# Reshaping a nanobody against a KEOPS Pcc1-like subunit

The target is a Pcc1-like subunit of the KEOPS complex from the archaeal family Haloferacaceae, and the sequence shown may be just one domain of it. The binder is a nanobody (VHH) of 124 residues.

Target sequence: MYLSHPVRRMRDDPLDDEVAELRVEPADDDARAALETRVESLGGSLERELRFGGVVVSLAESAVTDLCELDGIERIETVDTLGY

Starting nanobody: QVQLVESVGGLVQPGDSLRLSCAASGPKVPILTMAWFRQVPGKEREFVSHIIGRRSTNYADSVEGRFTISRDSAKRTVYLQMNTLAPEDTAAYYCAASTQIQRRSRINEDGFSWGQGTLVTVSS

A model of the two together, with the target as the first chain:
Amino acid sequence: MYLSHPVRRMRDDPLDDEVAELRVEPADDDARAALETRVESLGGSLERELRFGGVVVSLAESAVTDLCELDGIERIETVDTLGY
Amino acid sequence: QVQLVESVGGLVQPGDSLRLSCAASGPKVPILTMAWFRQVPGKEREFVSHIIGRRSTNYADSVEGRFTISRDSAKRTVYLQMNTLAPEDTAAYYCAASTQIQRRSRINEDGFSWGQGTLVTVSS
């Protein structure tokens, strides 16, 4: 699983009450379904779908470590959102 | 259950500023969304502003550029700085908080804890 540097910081040293907006690349549809269910159970939000099965999610920084424990995730990285 | 206590509102003149605050107490769970709503008597409660996380803000069109939402996570407090107040801003202002992310386009009001409301009156 690839984790961008900001995601590794969030996993290891989360800020309280802070929200991460993350691009996540599941390996297949089963992993995607598990990802979406886990994000909702953590109080997060599915923001949008990307081409080729990727998704953008938002969740507490304190929940990123739980996300990193999912099976079937290939990549997690922060979204680069200029002007927002 | 998270409990919310708003500051005292006030009576002000058009063009004045007022700052509201709202402090959360109770369980020390992360609060992911803090928001302000308002209600004119006899009308539906309307969205004013929210902050998601520590810095992701959104505003109703009627207040954008005049109102600023902010939070202090250490004090578990949300603020609403209201500038250039007009008689149309007269309402009961409600603080709200959620342990879930509540985007403006997908707000679920049942997912919020609510304050008691505080009256802001802008004289005409």
């Amino acid at each position: 699983m690839y984790l961008s540097h900001p995601v590794r910081r969030m996993r290891d040293d989360p800020l309280d009450d802070e929200v991460a907006e993350l691009r996540v690349e599941p390996a297949d549809d089963d992993a995607r379904a598990a990802l979406e269910t886990r994000v909702e159970s953590l109080g997060g939000s599915l923001e949008r779908e990307l081409r080729f099965g990727g998704v953008v999610v938002s969740l507490a920084e304190s929940a990123v470590t739980d996300l990193c424990e999912l099976d079937g995730i290939e990549r997690i990285e922060t979204v680069d959102t200029l002007g927002y | 259950q998270v409990q919310l206590v708003e500051s005292v509102g006030g009576l002000v003149q058009p063009g004045d500023s007022l700052r509201l605050s709202c402090a959360a107490s109770g369980p020390k769970v992360p609060i992911l969304t803090m928001a302000w709503f308002r209600q004119v008597p006899g009308k539906e409660r309307e969205f004013v502003s929210h902050i998601i996380g520590r810095r992701s803000t959104n505003y109703a069109d009627s207040v954008e550029g005049r109102f600023t939402i902010s939070r202090d996570s250490a004090k578990r407090t949300v603020y609403l700085q209201m500038n250039t107040l007009a008689p149309e801003d007269t309402a009961a202002y409600y603080c709200a908080a959620s342990t879930q992310i509540q985007r403006r386009s997908r707000i679920n009001e049942d997912g919020f804890s609510w304050g008691q409301g505080t009256l802001v009156t802008v004289s005409s």

Numbering runs sequentially along each chain and follows no antibody scheme. All structures here are predictions, and the binding outcomes drawn from them are computed rather than measured.

The site on the target includes an acidic loop (Leu15, Asp16, Asp17, Glu18), a second loop (Gly43, Gly44), strand residues (Val19, Ser45, Glu47, Ser58, Leu59, Ala60) and helix residues (Glu40, Ser62).

At the start, the binder meets the acidic loop with Ile31 of CDR1, Arg54 of CDR2, and framework residues Arg71 and Ser73. Its Leu32 rests on target Ala60, while its CDR3 residues Ile101 and Arg103 reach the strands. Each variant is built from the best design so far, the incumbent, and compared with it.

## Gln100 to Arg

For the binder carrying Gln100 to Arg, predicted association with the target is favored over the starting design. In CDR3, glutamine only grazes target Gly43. Arginine lies against that glycine and reaches target Glu40, forming a salt bridge with its side chain and a hydrogen bond to its backbone. A long, positive side chain seems well suited to this acidic helix residue. The variant becomes the incumbent.

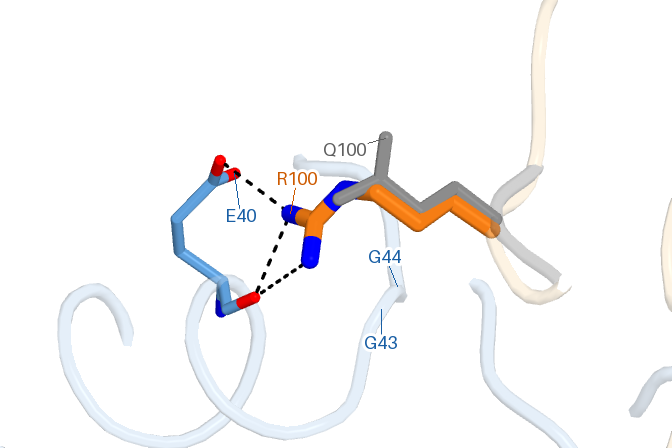
Gln100 to Arg beside target Glu40, Gly43 and Gly44, with the old side chain gray, the new one orange and target residues blue. The close-ups each come from a single predicted structure, whose polar contacts are dashed; a bond that most other predictions lack is treated as absent in the text.

## Leu32 to Glu, Arg54 to Lys and Arg55 to Phe

In the computational screen, Leu32 to Glu, Arg54 to Lys and Arg55 to Phe together are predicted to weaken binding greatly. In the incumbent, Leu32 sits on target Ala60, Arg54 hydrogen-bonds with target Asp16 and Glu18, and its CDR2 neighbor Arg55 forms a salt bridge with that same Glu18.

The variant cannot be placed reliably, so its contacts are unknown. Adding a negative charge and removing a positive one near an acidic loop is a plausible cause, but no single swap can be blamed. The incumbent stays.

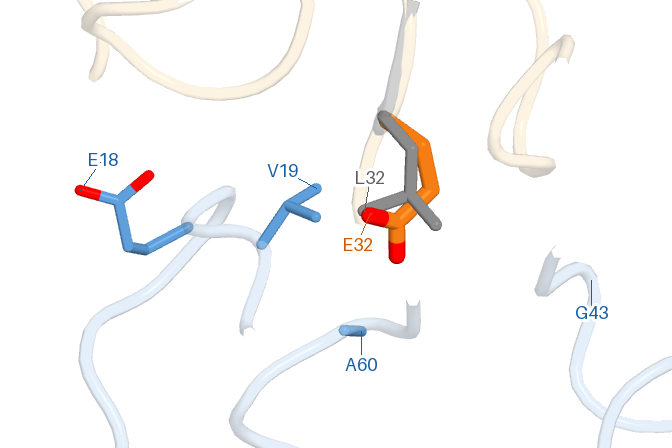
Leu32 to Glu, with the variant laid onto the earlier design's pose, near target Glu18, Val19, Gly43 and Ala60.

## Leu32 to Ile, Arg54 to Val and Arg100 to Thr

The form with Leu32 to Ile, Arg54 to Val and Arg100 to Thr is expected to grip the target less tightly. Its binding geometry is uncertain. Isoleucine keeps position 32 hydrophobic, but valine and threonine are short and uncharged, unlike the arginines that engage target Asp16, Glu18 and Glu40. Lost reach and charge may explain the decline, and the swaps are dropped.

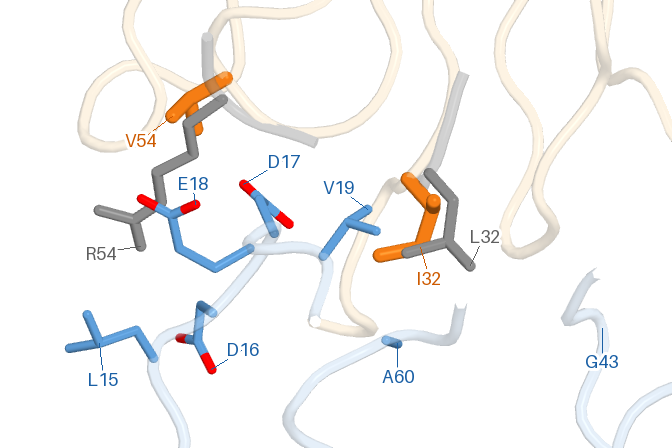
Leu32 to Ile and Arg54 to Val near target Asp16, Asp17, Glu18, Val19 and Ala60.

## Ile101 to Val

With Ile101 to Val, modelled association is on par with the incumbent. This CDR3 residue nestles against target Val19, Ser45, Ser58 and Leu59. The smaller valine trades target Leu59 for Gly44 and keeps the rest, along with a backbone-to-backbone hydrogen bond to target Gly43. Either branched hydrophobic residue appears to fit, and the incumbent keeps Ile101.

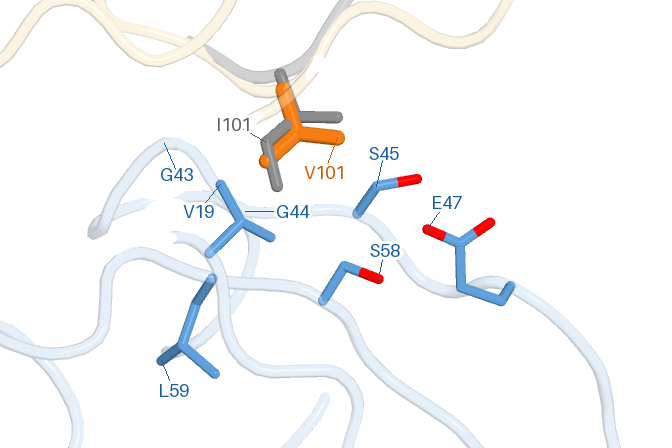
Ile101 to Val among target Val19, Gly43, Gly44, Ser45, Ser58 and Leu59.

## Ile52 to Leu, Arg55 to Ser and Ile101 to Val

The screen predicts that Ile52 to Leu, Arg55 to Ser and Ile101 to Val leave binding about unchanged. In CDR2, Ile52 brushes target Val19, and leucine stays similarly marginal beside target Glu18 and Val19. Val101 behaves as before. Ser55 gives up the salt bridge to target Glu18, which suggests that this bridge is dispensable, although the other swaps could mask a cost. None is carried forward.

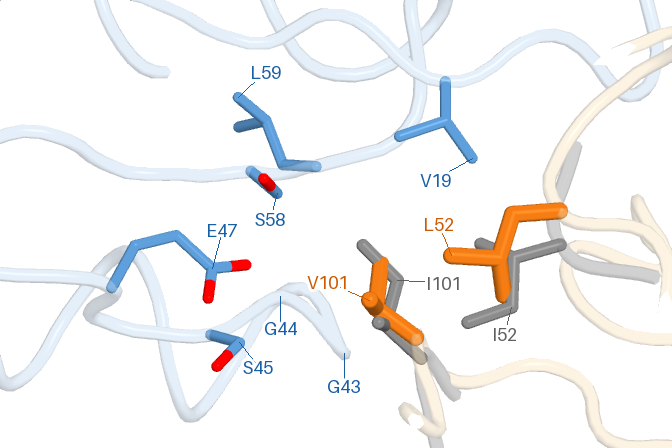
Ile101 to Val and Ile52 to Leu with target Val19, Gly43, Ser45 and Ser58.

## Asp110 to Asn

The Asp110 to Asn form is predicted to hold the target about as tightly as the incumbent. Neither residue makes lasting contact from this CDR3 position. Removing a negative charge might seem useful against an acidic site, but this one probably lies too far away. Asp110 stays.

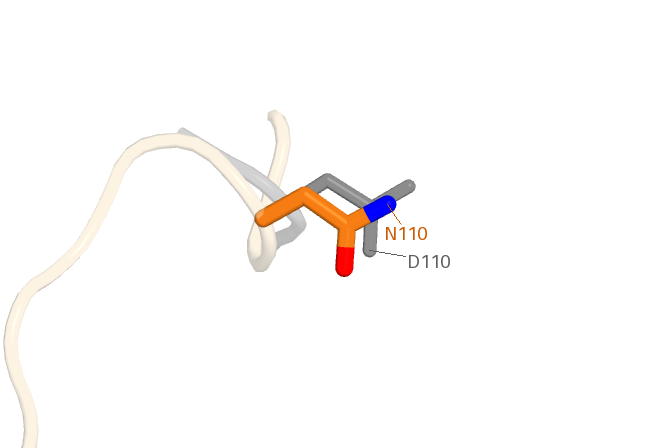
Asp110 to Asn, with no target residue close enough to be drawn.

## Ile52 to Val, Ile101 to Val and Gly111 to Asn

For the binder carrying Ile52 to Val, Ile101 to Val and Gly111 to Asn, computed association is favored over the incumbent. Val52 settles against target Val19, which isoleucine only skims. Val101 again exchanges target Leu59 for Gly44, and CDR3 position 111 has no stable contact before or after.

A snugger hydrophobic fit around target Val19 is a reasonable inference, although Asn111 could affect loop shape. The credit belongs to the combination, and all three swaps enter the new incumbent.

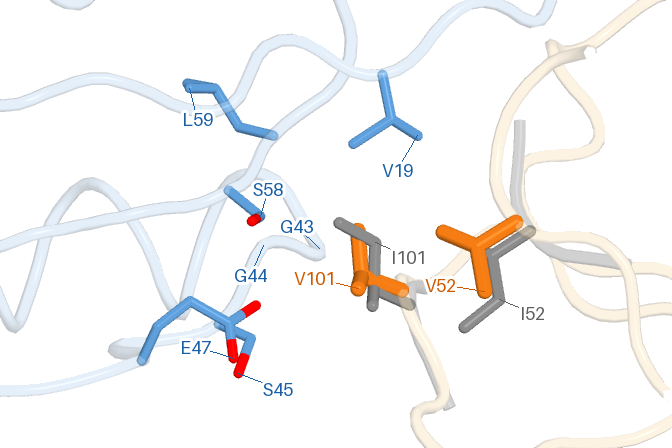
Ile101 to Val and Ile52 to Val with target Val19, Gly44, Ser45, Ser58 and Leu59.

## Arg54 to Tyr, Arg100 to Ser and Val101 to Ala

Together, Arg54 to Tyr, Arg100 to Ser and Val101 to Ala are predicted to weaken binding sharply. No dependable model of the complex emerges. The swaps remove the arginines facing the target's acidic loop and Glu40, and shrink the side chain lying on its strands. Disturbing these areas at once probably leaves too little support. The incumbent stands.

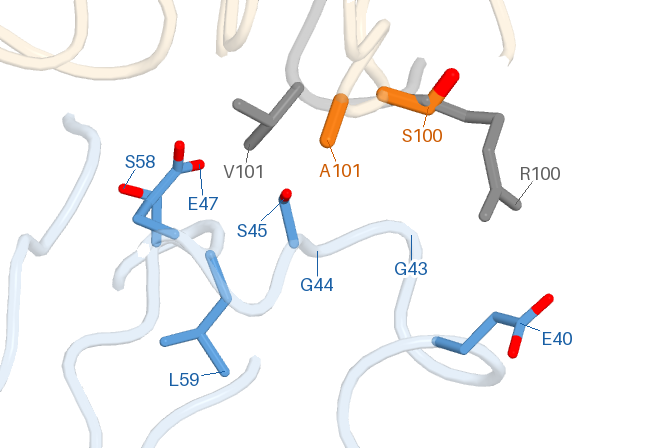
Val101 to Ala and Arg100 to Ser near target Glu40, Gly43, Ser45 and Ser58.

## Val29 to Ser, Thr99 to Tyr and Val101 to Pro

The form with Val29 to Ser, Thr99 to Tyr and Val101 to Pro is modelled to grip far less tightly. In CDR1, position 29 loses a faint contact with target Asp17, while CDR3 position 99 still just grazes target Gly43. Proline, which has no backbone NH, loses the hydrogen bond to target Gly43 and rests only on target Ser58.

Elsewhere, Val52 leaves target Val19, and hydrogen bonds disappear from Arg100 to target Glu40 and from Arg103 to target Ser58. Leu32 and Ser73 gain packing against target Asp17, and Arg100 bonds to the backbone of target Gly44, apparently without compensating. Proline is the likeliest cause, though it is not tested alone. The variant is discarded.

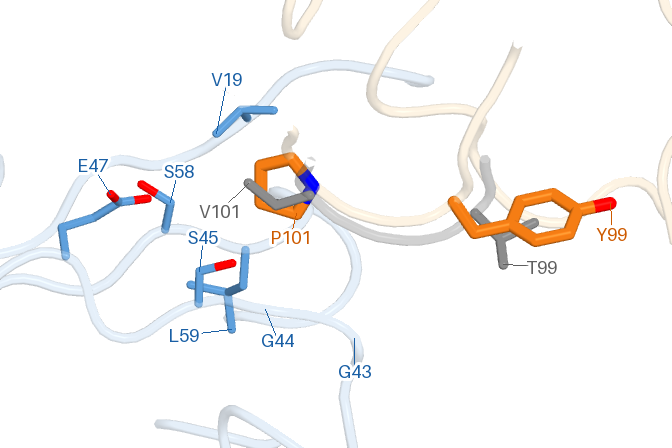
Val101 to Pro and Thr99 to Tyr with target Val19, Gly43, Gly44, Ser45 and Ser58.

## Asp110 to Asn, beside Asn111

With Asp110 to Asn, now next to Asn111, predicted association matches that of the incumbent. Position 110 still makes no persistent contact with the target, so its new neighbor seems to make little difference. The swap is not kept.

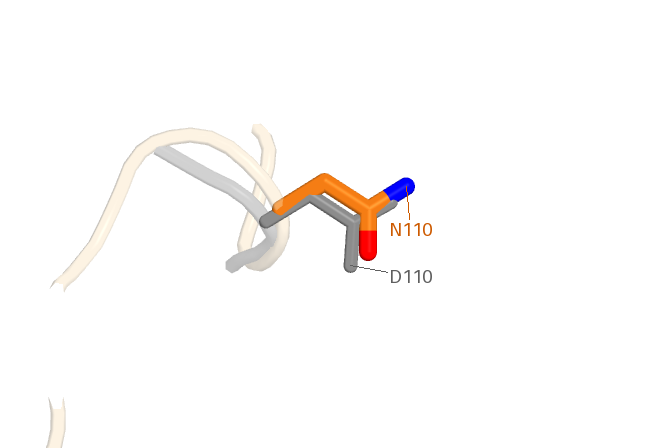
Asp110 to Asn, with no target residue near enough to appear.

## Arg100 to Lys

In the screen, Arg100 to Lys is predicted to weaken binding. Lysine still lies against target Gly43 but makes neither the salt bridge nor the backbone hydrogen bond with target Glu40. Positive charge alone therefore looks insufficient. Arginine reaches farther, and its flat guanidinium group can engage a side chain and a backbone carbonyl together. Arg100 stays.

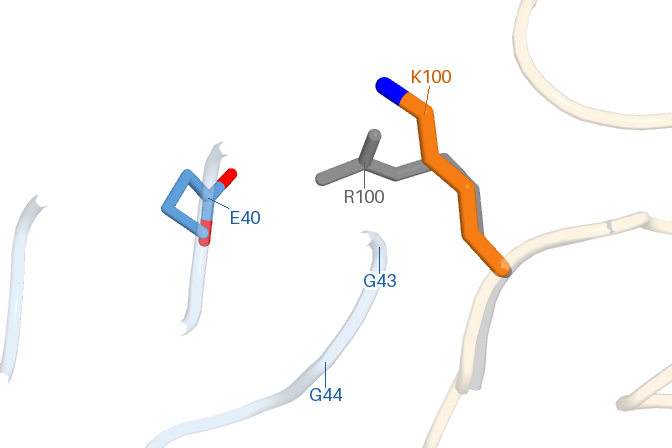
Arg100 to Lys beside target Glu40, Gly43 and Gly44.

## Pro30 to Asn, Ile31 to His and Thr99 to Asn

The binder with Pro30 to Asn, Ile31 to His and Thr99 to Asn is expected to hold the target much more loosely. In the incumbent, Pro30 skims target Asp17 and Ser62, Thr99 skims target Gly43, and the Ile31 backbone hydrogen-bonds to target Asp17. The variant has no trustworthy placement, so a distorted CDR1 is only a possible explanation. The incumbent is retained.

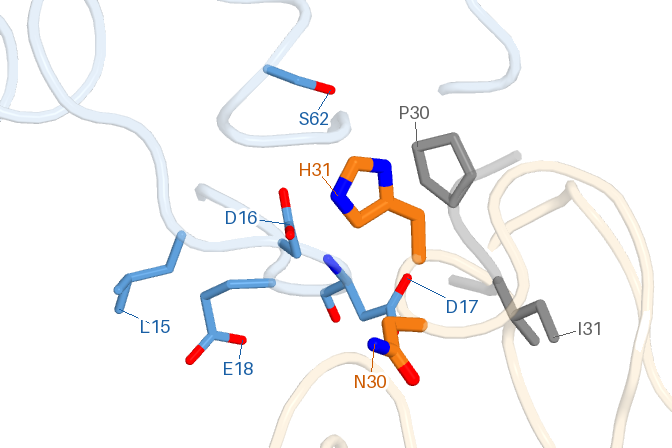
Ile31 to His and Pro30 to Asn, laid onto the earlier design's pose, near target Leu15, Asp16, Asp17, Glu18 and Ser62.

## Pro30 to Ile

For the binder carrying Pro30 to Ile, computed association is disfavored relative to the incumbent. Isoleucine presses against target Asp17, which proline hardly reaches, so the contacts do not readily explain the loss. Proline's ring restricts the backbone and may help hold CDR1 in shape. Pro30 is kept.

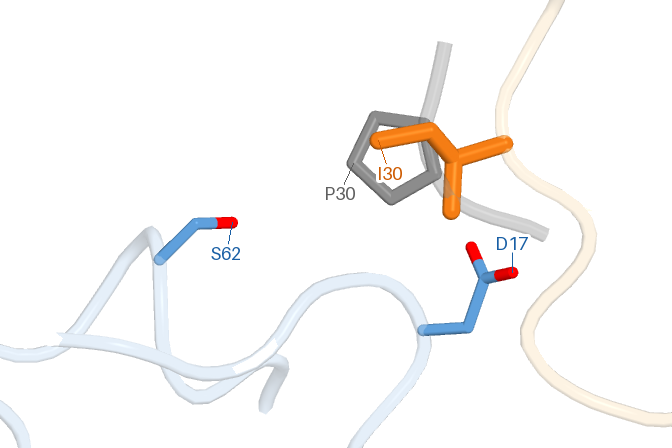
Pro30 to Ile beside target Asp17 and Ser62.

## Arg100 to Gln

Returning Arg100 to Gln is predicted to weaken binding. Glutamine rests on target Gly43 but, like lysine, loses the links to target Glu40. This mirrors the first variant and supports those links as the source of arginine's advantage. The incumbent is unchanged.

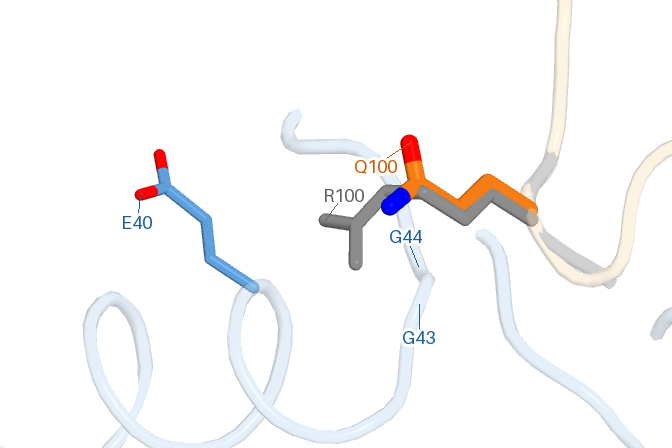
Arg100 to Gln beside target Glu40, Gly43 and Gly44.

## Arg106 to Tyr

The Arg106 to Tyr form is predicted to grip the target more tightly. Arginine at this CDR3 position only brushes target Leu46. Tyrosine lies against target Ser45 and Glu47 and hydrogen-bonds to both, while binder Leu32 gains contact with target Asp17.

A broad ring tipped with a hydroxyl seems to suit this polar strand better than a flexible positive side chain, even beside a glutamate. This variant becomes the incumbent.

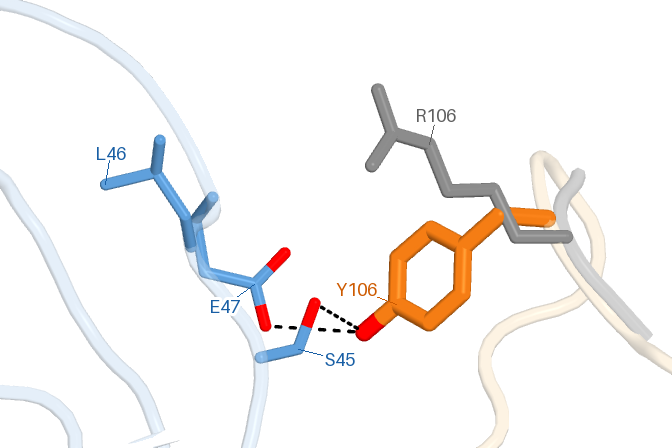
Arg106 to Tyr beside target Ser45, Leu46 and Glu47.

## Ile31 to Tyr

With Ile31 to Tyr, modelled association is strongly disfavored relative to the incumbent. The variant finds no convincing position on the target. Ile31 bonds to target Asp17 through its backbone, which tyrosine could also do in principle, so that contact alone does not explain the result. The bulky ring may displace CDR1 or disturb its internal packing. Ile31 stays.

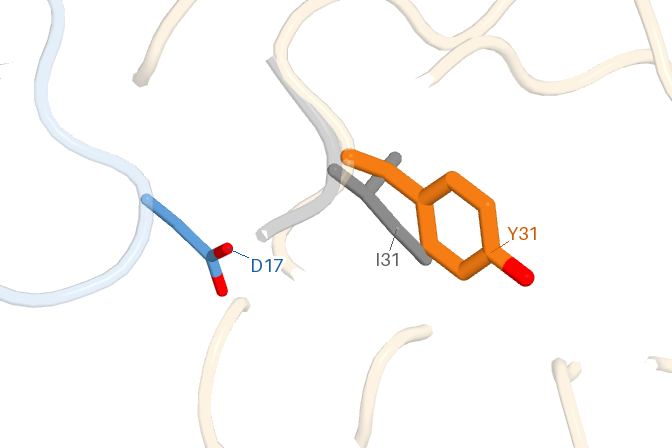
Ile31 to Tyr beside target Asp17.

## Val101 to Ile, Tyr106 to Arg and Asp110 to Asn

The screen predicts that Val101 to Ile, Tyr106 to Arg and Asp110 to Asn weaken binding greatly. Arg106 hydrogen-bonds to target Ser45 and forms a salt bridge with target Glu47, but tyrosine's packing is gone. Ile101 regains target Leu59 in place of Gly44, and Asn110 makes no lasting contact. Elsewhere, Val52 loses its packing with target Val19, and Ser73 its hydrogen bond to target Asp17.

Losing tyrosine probably contributes. The other swaps are neutral alone in earlier designs, so the size of the drop may reflect the combination. The incumbent stands.

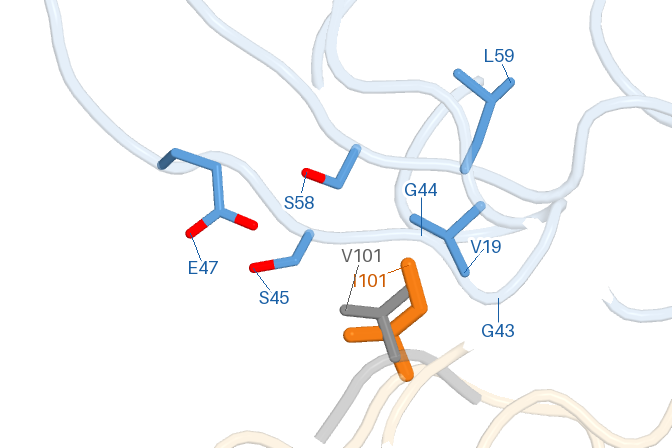
Val101 to Ile among target Val19, Gly43, Gly44, Ser45, Ser58 and Leu59.

## The final design

The best design overall carries Ile52 to Val, Gln100 to Arg, Ile101 to Val, Arg106 to Tyr and Gly111 to Asn. Its predicted binding is far better than that of the starting nanobody, and its interface is modelled with moderate confidence.

Final nanobody: QVQLVESVGGLVQPGDSLRLSCAASGPKVPILTMAWFRQVPGKEREFVSHIVGRRSTNYADSVEGRFTISRDSAKRTVYLQMNTLAPEDTAAYYCAASTRVQRRSYINEDNFSWGQGTLVTVSS

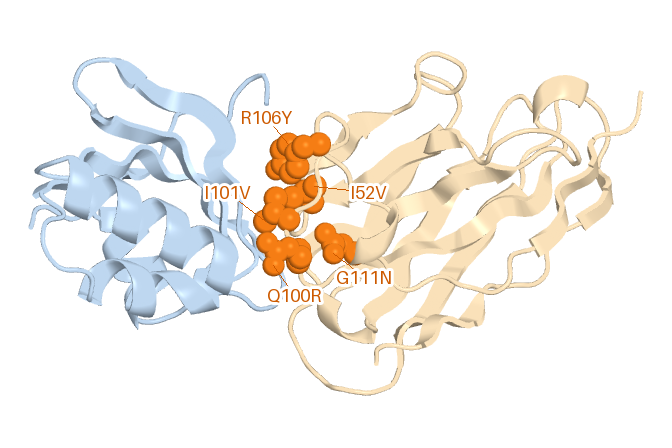
The whole final complex, with the target pale blue, the binder pale orange and side chains that differ from the start as orange spheres.

## What this target wants from a binder

The clearest predicted preferences lie in CDR3: arginine at position 100 to engage target Glu40, and tyrosine at 106 to cover and hydrogen-bond with target Ser45 and Glu47. Position 101 suits valine or isoleucine, with its backbone bonded to target Gly43. Arg103 also pairs with target Glu47, although it is never varied.

Around the target's acidic loop, the predictions favor keeping binder Pro30 and Ile31, probably for loop shape, and Arg54, whose evidence comes only from combined swaps. Framework Arg71 and Ser73 contact target Asp17 but are untested, while binder Arg55 appears replaceable. Hydrophobic Leu32 and Val52 cover target Val19 in the favored design.

The predictions argue against lysine or glutamine at binder position 100, isoleucine at 30 and tyrosine at 31. Combinations that put an acid at 32, or proline or alanine at 101, also fare poorly, and neutralizing Asp110 offers no computed gain. Although the site is acidic, the predictions favor side chains whose reach and shape fit their particular patch over positive charge alone.